User: The target is the UPF0305 protein mru_1245 from Methanobrevibacter, or possibly one domain of it: MNLCMTTLRMSLAEKRQHLSKLFLEVLKEHSGTISVYDLMSVTAELREDTKYVQDKYREETNAVYVKYFLGRIKNIRDDNNQYDGSIDKDDFIESVATLKSYQEGESKTSKTKFPLIYAIVSLYTTYILEEPIHPVGTPFPGSLKVTQKNGVFYCPVKEANLESPNAVCKMCIAEQLEF

The starting design is this 75-residue minibinder: MSYSEEGRSVDFLSFIRSLEPFLALLDEEGDDDFENLRRAFRAIERRLRRAGSPPSARLLPLFRRYVRDVLRSRR

Computed backbone of the complex, before any changes:
Amino acid sequence: MNLCMTTLRMSLAEKRQHLSKLFLEVLKEHSGTISVYDLMSVTAELREDTKYVQDKYREETNAVYVKYFLGRIKNIRDDNNQYDGSIDKDDFIESVATLKSYQEGESKTSKTKFPLIYAIVSLYTTYILEEPIHPVGTPFPGSLKVTQKNGVFYCPVKEANLESPNAVCKMCIAEQLEF
Amino acid sequence: MSYSEEGRSVDFLSFIRSLEPFLALLDEEGDDDFENLRRAFRAIERRLRRAGSPPSARLLPLFRRYVRDVLRSRR
């Protein structure tokens, strides 16, 4: 019967679930290469790199950074949830180009696996979780923070970094925070 | 000056290179032509084998399963 033959085709929703699962498995395989020692080395490097950040938010910034960038490596490894978000190919191509630019720029000065961790977490938050790369509450100079209002995420520094070849803000779902 | 050097930053380069097969799958997502999909699968397999890293090698069976399932649904 024709209806039985048409049920053999994979639906668009099933294809999206399979692609998201495959992508999550890519992230999980590479997350698995990051040891506890690697995370400790990254933490030490981040504390050294933030020593010039204004004192009033330095500790809060480091705590958020450790929780949401380093802690998420474990979350990715343990993530067995099913996702069905659409991954736009042109958008993903641009995100990979952004990560390649990041590798050639600021990430080259790192002596740890931080660039790898940042790349993995940035793609995970954007395409699997559909959340901003810097989580809500991440502090910035001027007493500004990443915020959420009416289901939309806002970042204080998005527009300032859109033109930088070393920034990942192009791939981030947050909008510019306005006053 | 930037350059790609597998001996110095193998893990990051390995990660970026493992995204290329996934990009190829995204590019072929809407393609209904069975032979185009088979061609894409062969290209993906070659990239995963040539990457030479343990994560890329472990990803090969997952990509094969995905493409096999897609090809089966198109026949």

Where does it sit?

Expert: On a mostly helical surface. The binder's first helix lies along a hydrophobic stretch that includes the target's Leu19, Phe92, Val96 and Leu116, while its third helix covers the target's His18 to His30. All structures and binding outcomes here are computed, not measured.

User: Tell me whether Leu26Tyr+Leu59Gly affects binding. The binder's Leu26 touches the target's Leu19, Ile87, Lys89 and Phe92, and its Leu59 touches Val26 and Glu29.

Expert: It seems to: predicted binding weakens sharply, and no reliable complex emerges. Tyrosine may be too bulky, while glycine removes packing and can loosen a helix. Either could be responsible.

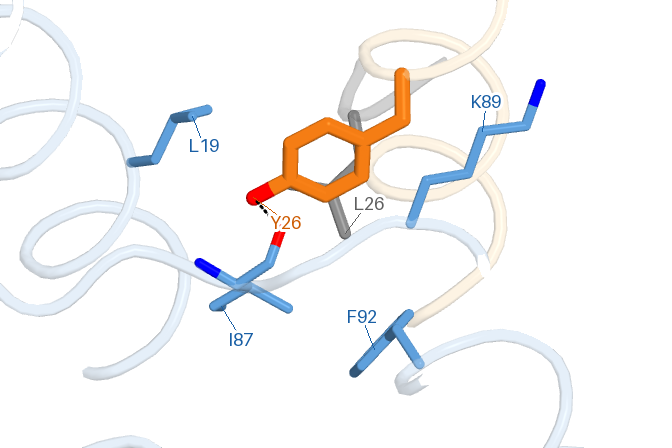
Leu26Tyr beside the target's Leu19, Ile87, Lys89 and Phe92, with the old side chain gray, the new one orange and target residues blue. Dashes in these pictures mark polar contacts in a single prediction; the text follows the consensus of the predictions, so the two can differ.

User: Can Phe22Tyr+Arg58Ala out-bind the working design, still the starting sequence? Phe22 nestles among the target's Leu19, Leu22, Phe23, Ile87 and Phe92, and Arg58 forms a salt bridge with its Glu29.

Expert: No, it is predicted to fall far short, with no dependable placement. The mutant puts a hydroxyl into a greasy pocket and removes a charge pair, both plausibly costly.

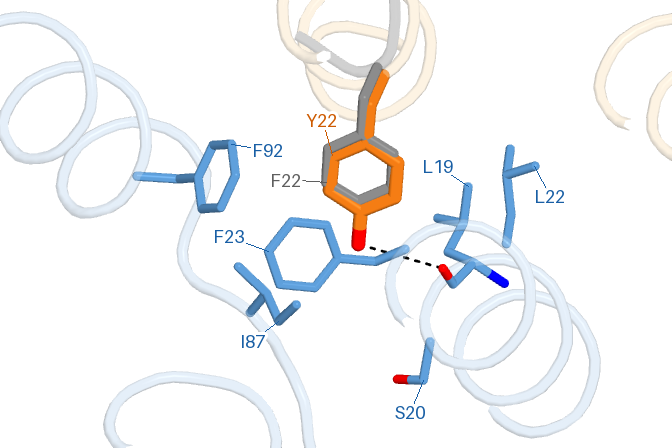
Phe22Tyr among the target's Leu19, Leu22, Phe23, Ile87 and Phe92.

User: Is Ser2Lys+Leu59Ala an improvement or a regression? Ser2, in a loop, has no lasting target contact, and Leu59 rests on the target's Val26 and Glu29.

Expert: A large predicted regression, again without a trustworthy complex. Both mutants that shrink Leu59 fare badly, suggesting its bulk matters, though neither changes it alone.

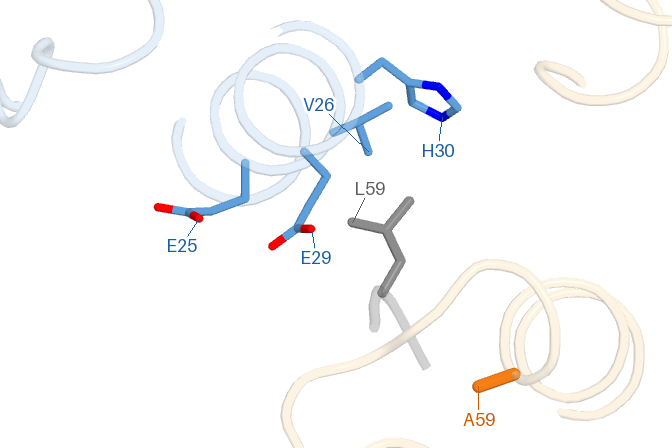
Leu59Ala, overlaid on the working design's pose, near the target's Val26 and Glu29.

User: Does Pro55Arg affect binding? Pro55, in the third helix, leans on the target's His30.

Expert: It seems to: modelled binding weakens. Arginine reaches the target's His30 and Thr33, but the binder's Asp11 loses its salt bridge to Lys113, and its Leu19 trades Val96 and Leu123 for Phe23. The long side chain may nudge the first helix out of place.

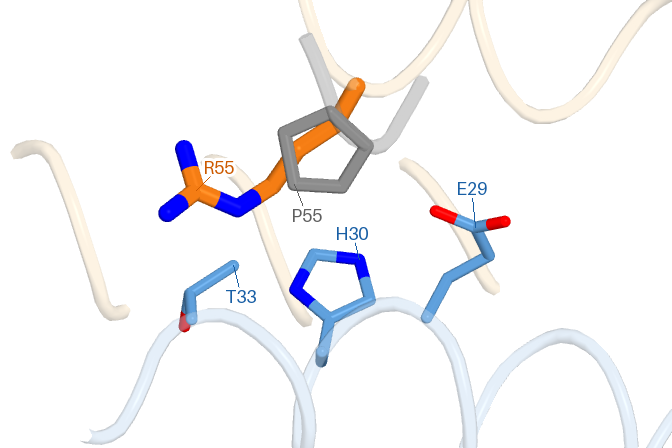
Pro55Arg beside the target's Glu29, His30 and Thr33.

User: Can Leu62Ile beat the working design? Leu62, also in the third helix, lies against the target's Glu25.

Expert: No, the prediction is a tie. Isoleucine keeps that contact, so either similar-sized side chain seems to serve. The working design stays.

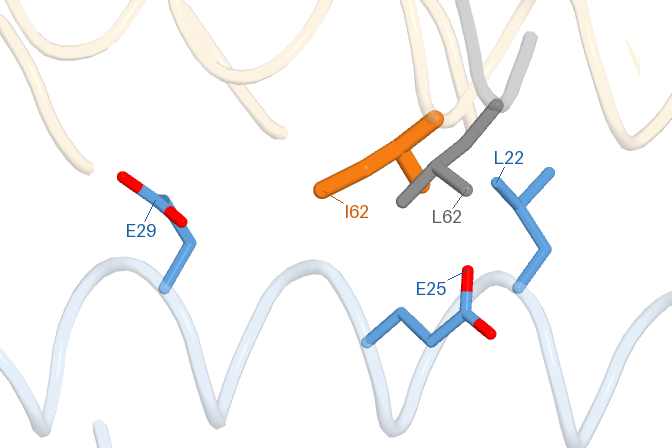
Leu62Ile near the target's Leu22, Glu25 and Glu29.

User: Is Phe12Arg+Leu23Ile a step forward or back? In the first helix, Phe12 contacts the target's Gln103, Pro115, Leu116 and Ala119, and Leu23 contacts Phe92, Ile93 and Val96.

Expert: Neither; it is predicted to perform on par, and is not kept. Arg12 hydrogen-bonds to the target's backbone at Ser107 and Ser110, while Ile23 loses Val96. Polar contacts may offset the lost packing.

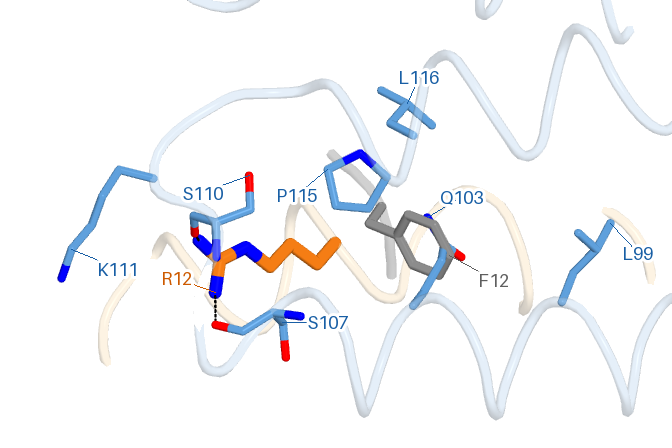
Phe12Arg near the target's Gln103, Ser107, Ser110 and Pro115.

User: Tell me whether Phe12Gln+Arg74Ala affects binding. Phe12 sits on that same patch around the target's Pro115, and Arg74, in the binder's tail, lies near the target's Lys15.

Expert: It seems to: predicted binding improves, and this becomes the working design. Gln12 only grazes the target's Gln103, Ser107, Pro115 and Leu116, while Ala74 meets its Leu8. Relief of repulsion between positive charges is a plausible reason, but neither change is tested alone.

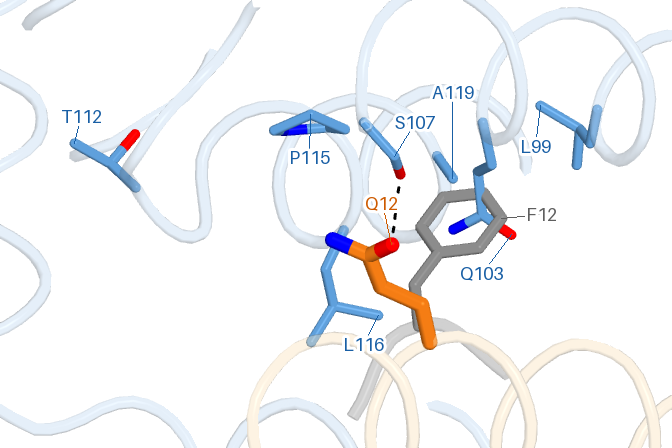
Phe12Gln near the target's Gln103, Ser107, Pro115 and Leu116.

User: Can Glu20Tyr out-bind this working design? Glu20, in the first helix, makes no consistent target contact.

Expert: No, it falls short in the prediction. Tyrosine reaches the target's Val96, but the binder's Arg8 loses Thr112 and its Ile16 loses Gln103. The added contact may come at the price of the helix's fit elsewhere.

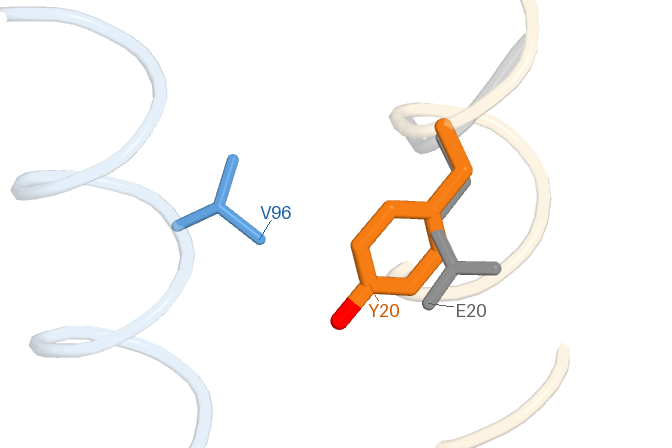
Glu20Tyr beside the target's Val96.

User: Is Leu23Phe+Tyr66Phe an improvement or a regression? Leu23 now touches the target's Phe92 and Ile93, and Tyr66, in the third helix, covers its His18, Leu19 and Leu22.

Expert: A predicted regression. Both keep their partners and Phe23 adds the target's Val96, yet the binder's Leu19, Phe63 and Ser73 lose contacts. Extra bulk at 23 might disturb the fit, though the missing hydroxyl at 66 could also matter.

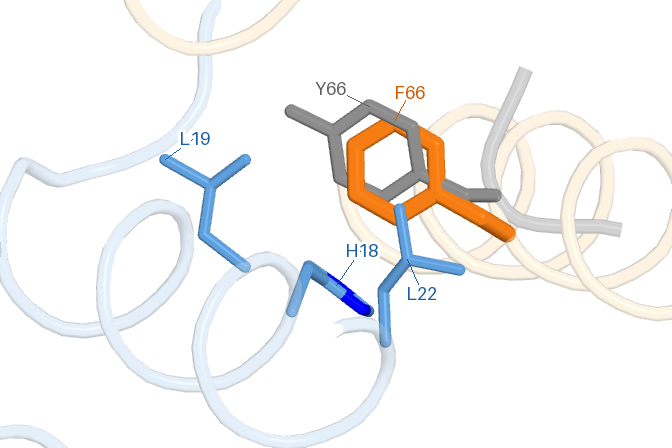
Tyr66Phe against the target's His18, Leu19 and Leu22.

User: Does Glu29Gln+Asp32Asn alter binding? The binder's Glu29 touches the target's Leu19 and makes a backbone hydrogen bond with Lys15. Asp32, in the following loop, pairs backbone to backbone with the target's Leu8.

Expert: It seems to: computed binding weakens. Gln29 keeps its contacts, while Asn32 swaps the Leu8 pairing for a hydrogen bond to Lys15. Removing negative charge near the target's Lys15 and Arg16 may hurt, as may losing the backbone pairing.

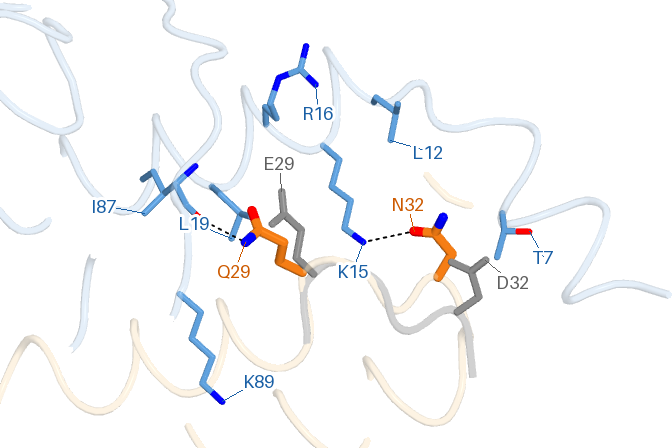
Glu29Gln+Asp32Asn near the target's Lys15, Arg16 and Leu19.

User: Can Glu29Phe+Ser73Ala outdo the working design? Glu29 has those same contacts, and Ser73, ending the third helix, touches the target's Met10.

Expert: No, it is expected to bind less well. Phe29 spreads across the target's Leu12, Lys15, Arg16 and Leu19 without the hydrogen bond, and Ala73 lets go of Met10. This again hints that an acid suits position 29, without isolating it.

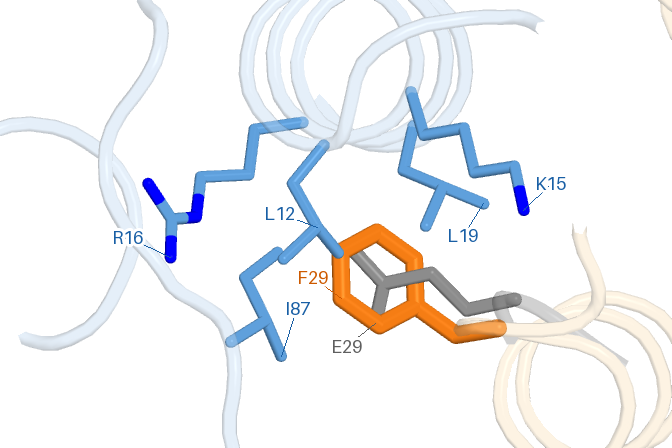
Glu29Phe beside the target's Leu12, Lys15, Arg16 and Leu19.

User: Is Leu62Ile+Ser73Leu a gain or a loss? Leu62 contacts the target's Glu25, and Ser73 its Met10.

Expert: A predicted loss. Ile62 keeps Glu25, and Leu73 touches both Met10 and His18. Leu62Ile alone is neutral in the starting design, so suspicion falls on Leu73, but the contacts do not explain the drop.

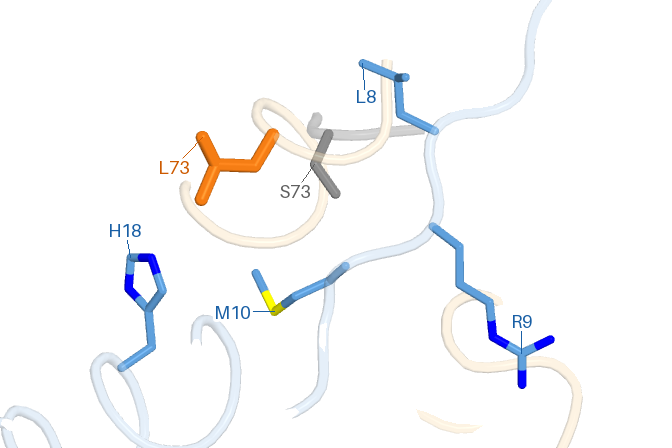
Ser73Leu near the target's Met10 and His18.

User: Tell me whether Leu26Ala+Glu29Phe affects binding. Leu26 sits among the target's Leu19, Ile87, Lys89 and Phe92, with the binder's Glu29 alongside at Lys15 and Leu19.

Expert: It seems to: predicted binding falls steeply, leaving no credible complex. The other Glu29Phe mutant still docks, which points toward Leu26Ala. With tyrosine also faring badly there, the pocket may need something leucine-sized.

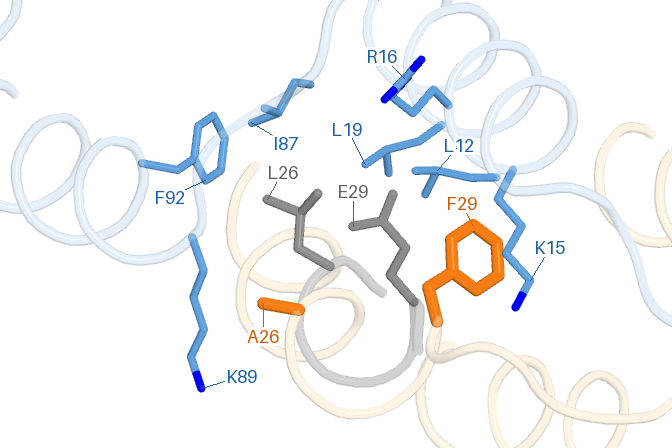
Leu26Ala+Glu29Phe near the target's Lys15, Leu19, Ile87 and Phe92.

User: Can Phe22Ile+Asp27Glu out-bind the working design? Phe22 fills the pocket around the target's Phe23 and Phe92, and Asp27 forms a salt bridge with its Lys89.

Expert: No, it ties in the prediction and is set aside. Ile22 keeps the pocket contacts except Ile87, and Glu27 keeps the bridge. Considering the tyrosine mutant too, position 22 may need a nonpolar side chain more than a ring.

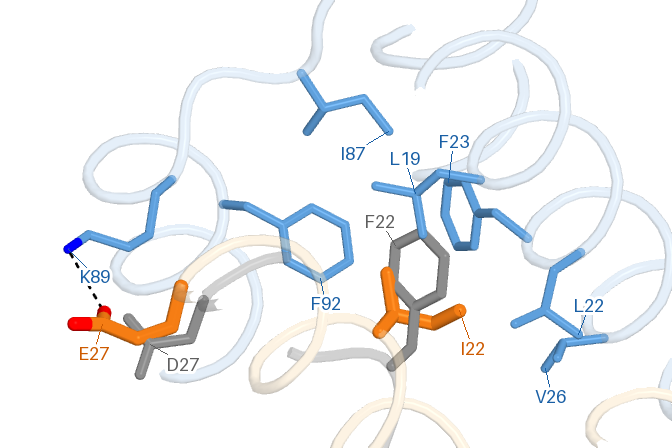
Phe22Ile+Asp27Glu near the target's Leu19, Phe23, Lys89 and Phe92.

User: Is Phe34Leu an improvement or a regression? Phe34, in the second helix, pairs its backbone with that of the target's Thr6.

Expert: A predicted improvement, and it is carried forward. Leucine retains the hydrogen bond and also settles against the target's Thr6, Thr7 and Leu8. The smaller side chain probably fits this loop better than a rigid ring.

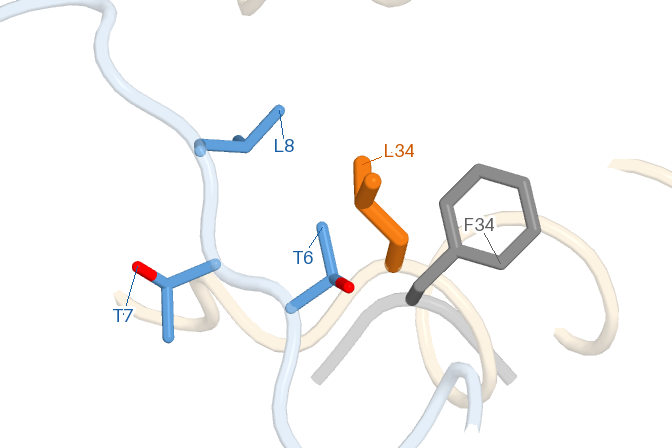
Phe34Leu beside the target's Thr6, Thr7 and Leu8.

User: Does Phe15Leu affect binding? Phe15, in the first helix, is surrounded by the target's Leu27, His30, Leu116, Ala119, Ile120 and Leu123.

Expert: It seems to: modelled binding weakens. Leucine no longer reaches the target's Leu27 or Ile120, so it probably underfills a pocket that suits the larger ring.

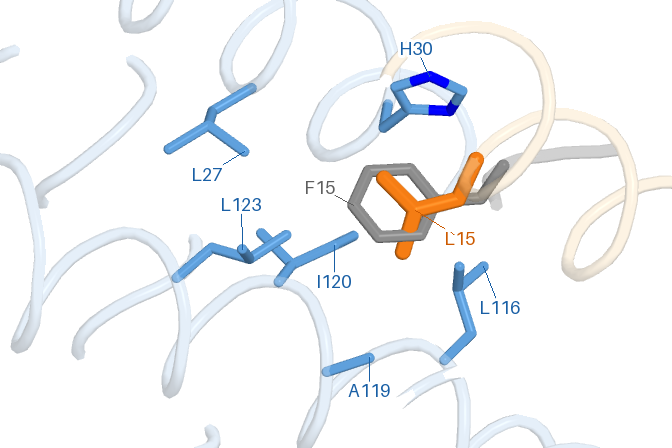
Phe15Leu among the target's Leu27, His30, Leu116, Ile120 and Leu123.

User: Can Glu35Trp+Asp69Ser beat the working design? Glu35, in the second helix, has no stable target contact, and Asp69, in the third, just brushes the target's Met10 and His18.

Expert: No, it is predicted to fall far short, with no convincing docked position. The old contacts do not explain this. Tryptophan's bulk or the loss of negative charge might, but that is speculation.

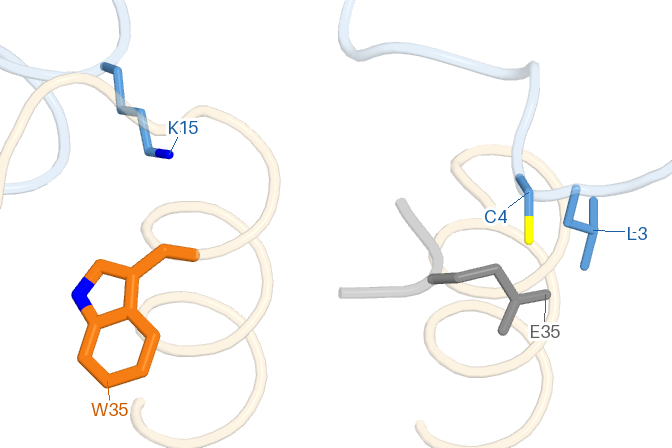
Glu35Trp, overlaid on the working design's pose, near the target's Leu3, Cys4 and Lys15.

User: Is Asp27Glu+Pro55Asn a step forward or back? Asp27 bridges to the target's Lys89, and Pro55 rests on its His30.

Expert: A predicted step forward, and both changes are kept. Glu27 only skims the target's Lys89 and Ile93, Asn55 stays on His30, and the binder's Arg8 regains a hydrogen bond to Ser110's backbone. Compact asparagine may fit where arginine does not, but the credit cannot be divided and the contacts offer no clear explanation.

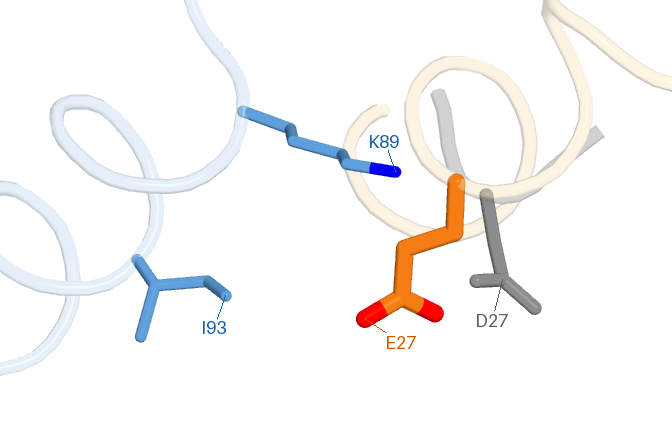
Asp27Glu near the target's Lys89 and Ile93.

User: Which design is best overall?

Expert: The one carrying Phe12Gln+Asp27Glu+Phe34Leu+Pro55Asn+Arg74Ala, which has a confidently modelled interface and is predicted to bind far better than the start: MSYSEEGRSVDQLSFIRSLEPFLALLEEEGDDDLENLRRAFRAIERRLRRAGSPNSARLLPLFRRYVRDVLRSAR

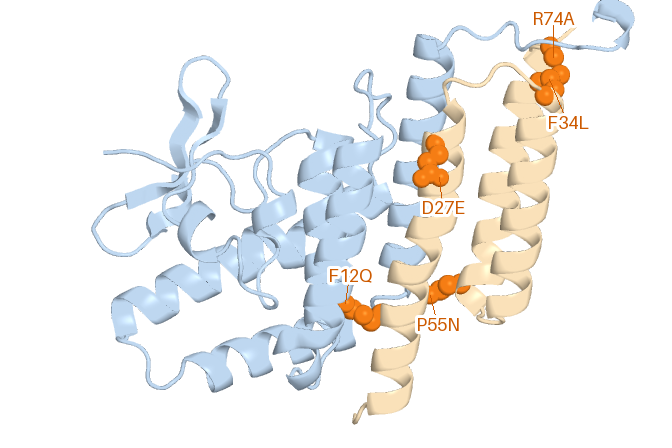
The final complex, with the target pale blue, the binder pale orange and the side chains that differ from the start as orange spheres.

User: What does this target want from a binder?

Expert: The predictions favor a hydrophobic core with well-matched sizes. On the binder, that means phenylalanine at 15 for the pocket around the target's Ile120, a nonpolar residue at 22, and leucine at 26 and 59. Leucine at 34 suits the target's loop from Thr6 to Leu8, while the binder's Leu19, Leu23, Phe63 and Tyr66 complete the packing.

Around the rim, they favor polar and complementary residues: acids at 29 and 32 near the target's Lys15 and Arg16, Arg58 opposite its Glu29, glutamine at 12, asparagine at 55, and no positive charge at 74. Most of these preferences, like those at 22, 26 and 59, rest on paired changes and are less certain.

They disfavor shrinking 15, 26 or 59, putting tyrosine into the pockets at 22 or 26, and adding bulk at 20, 55 or 73 merely to touch more of the target.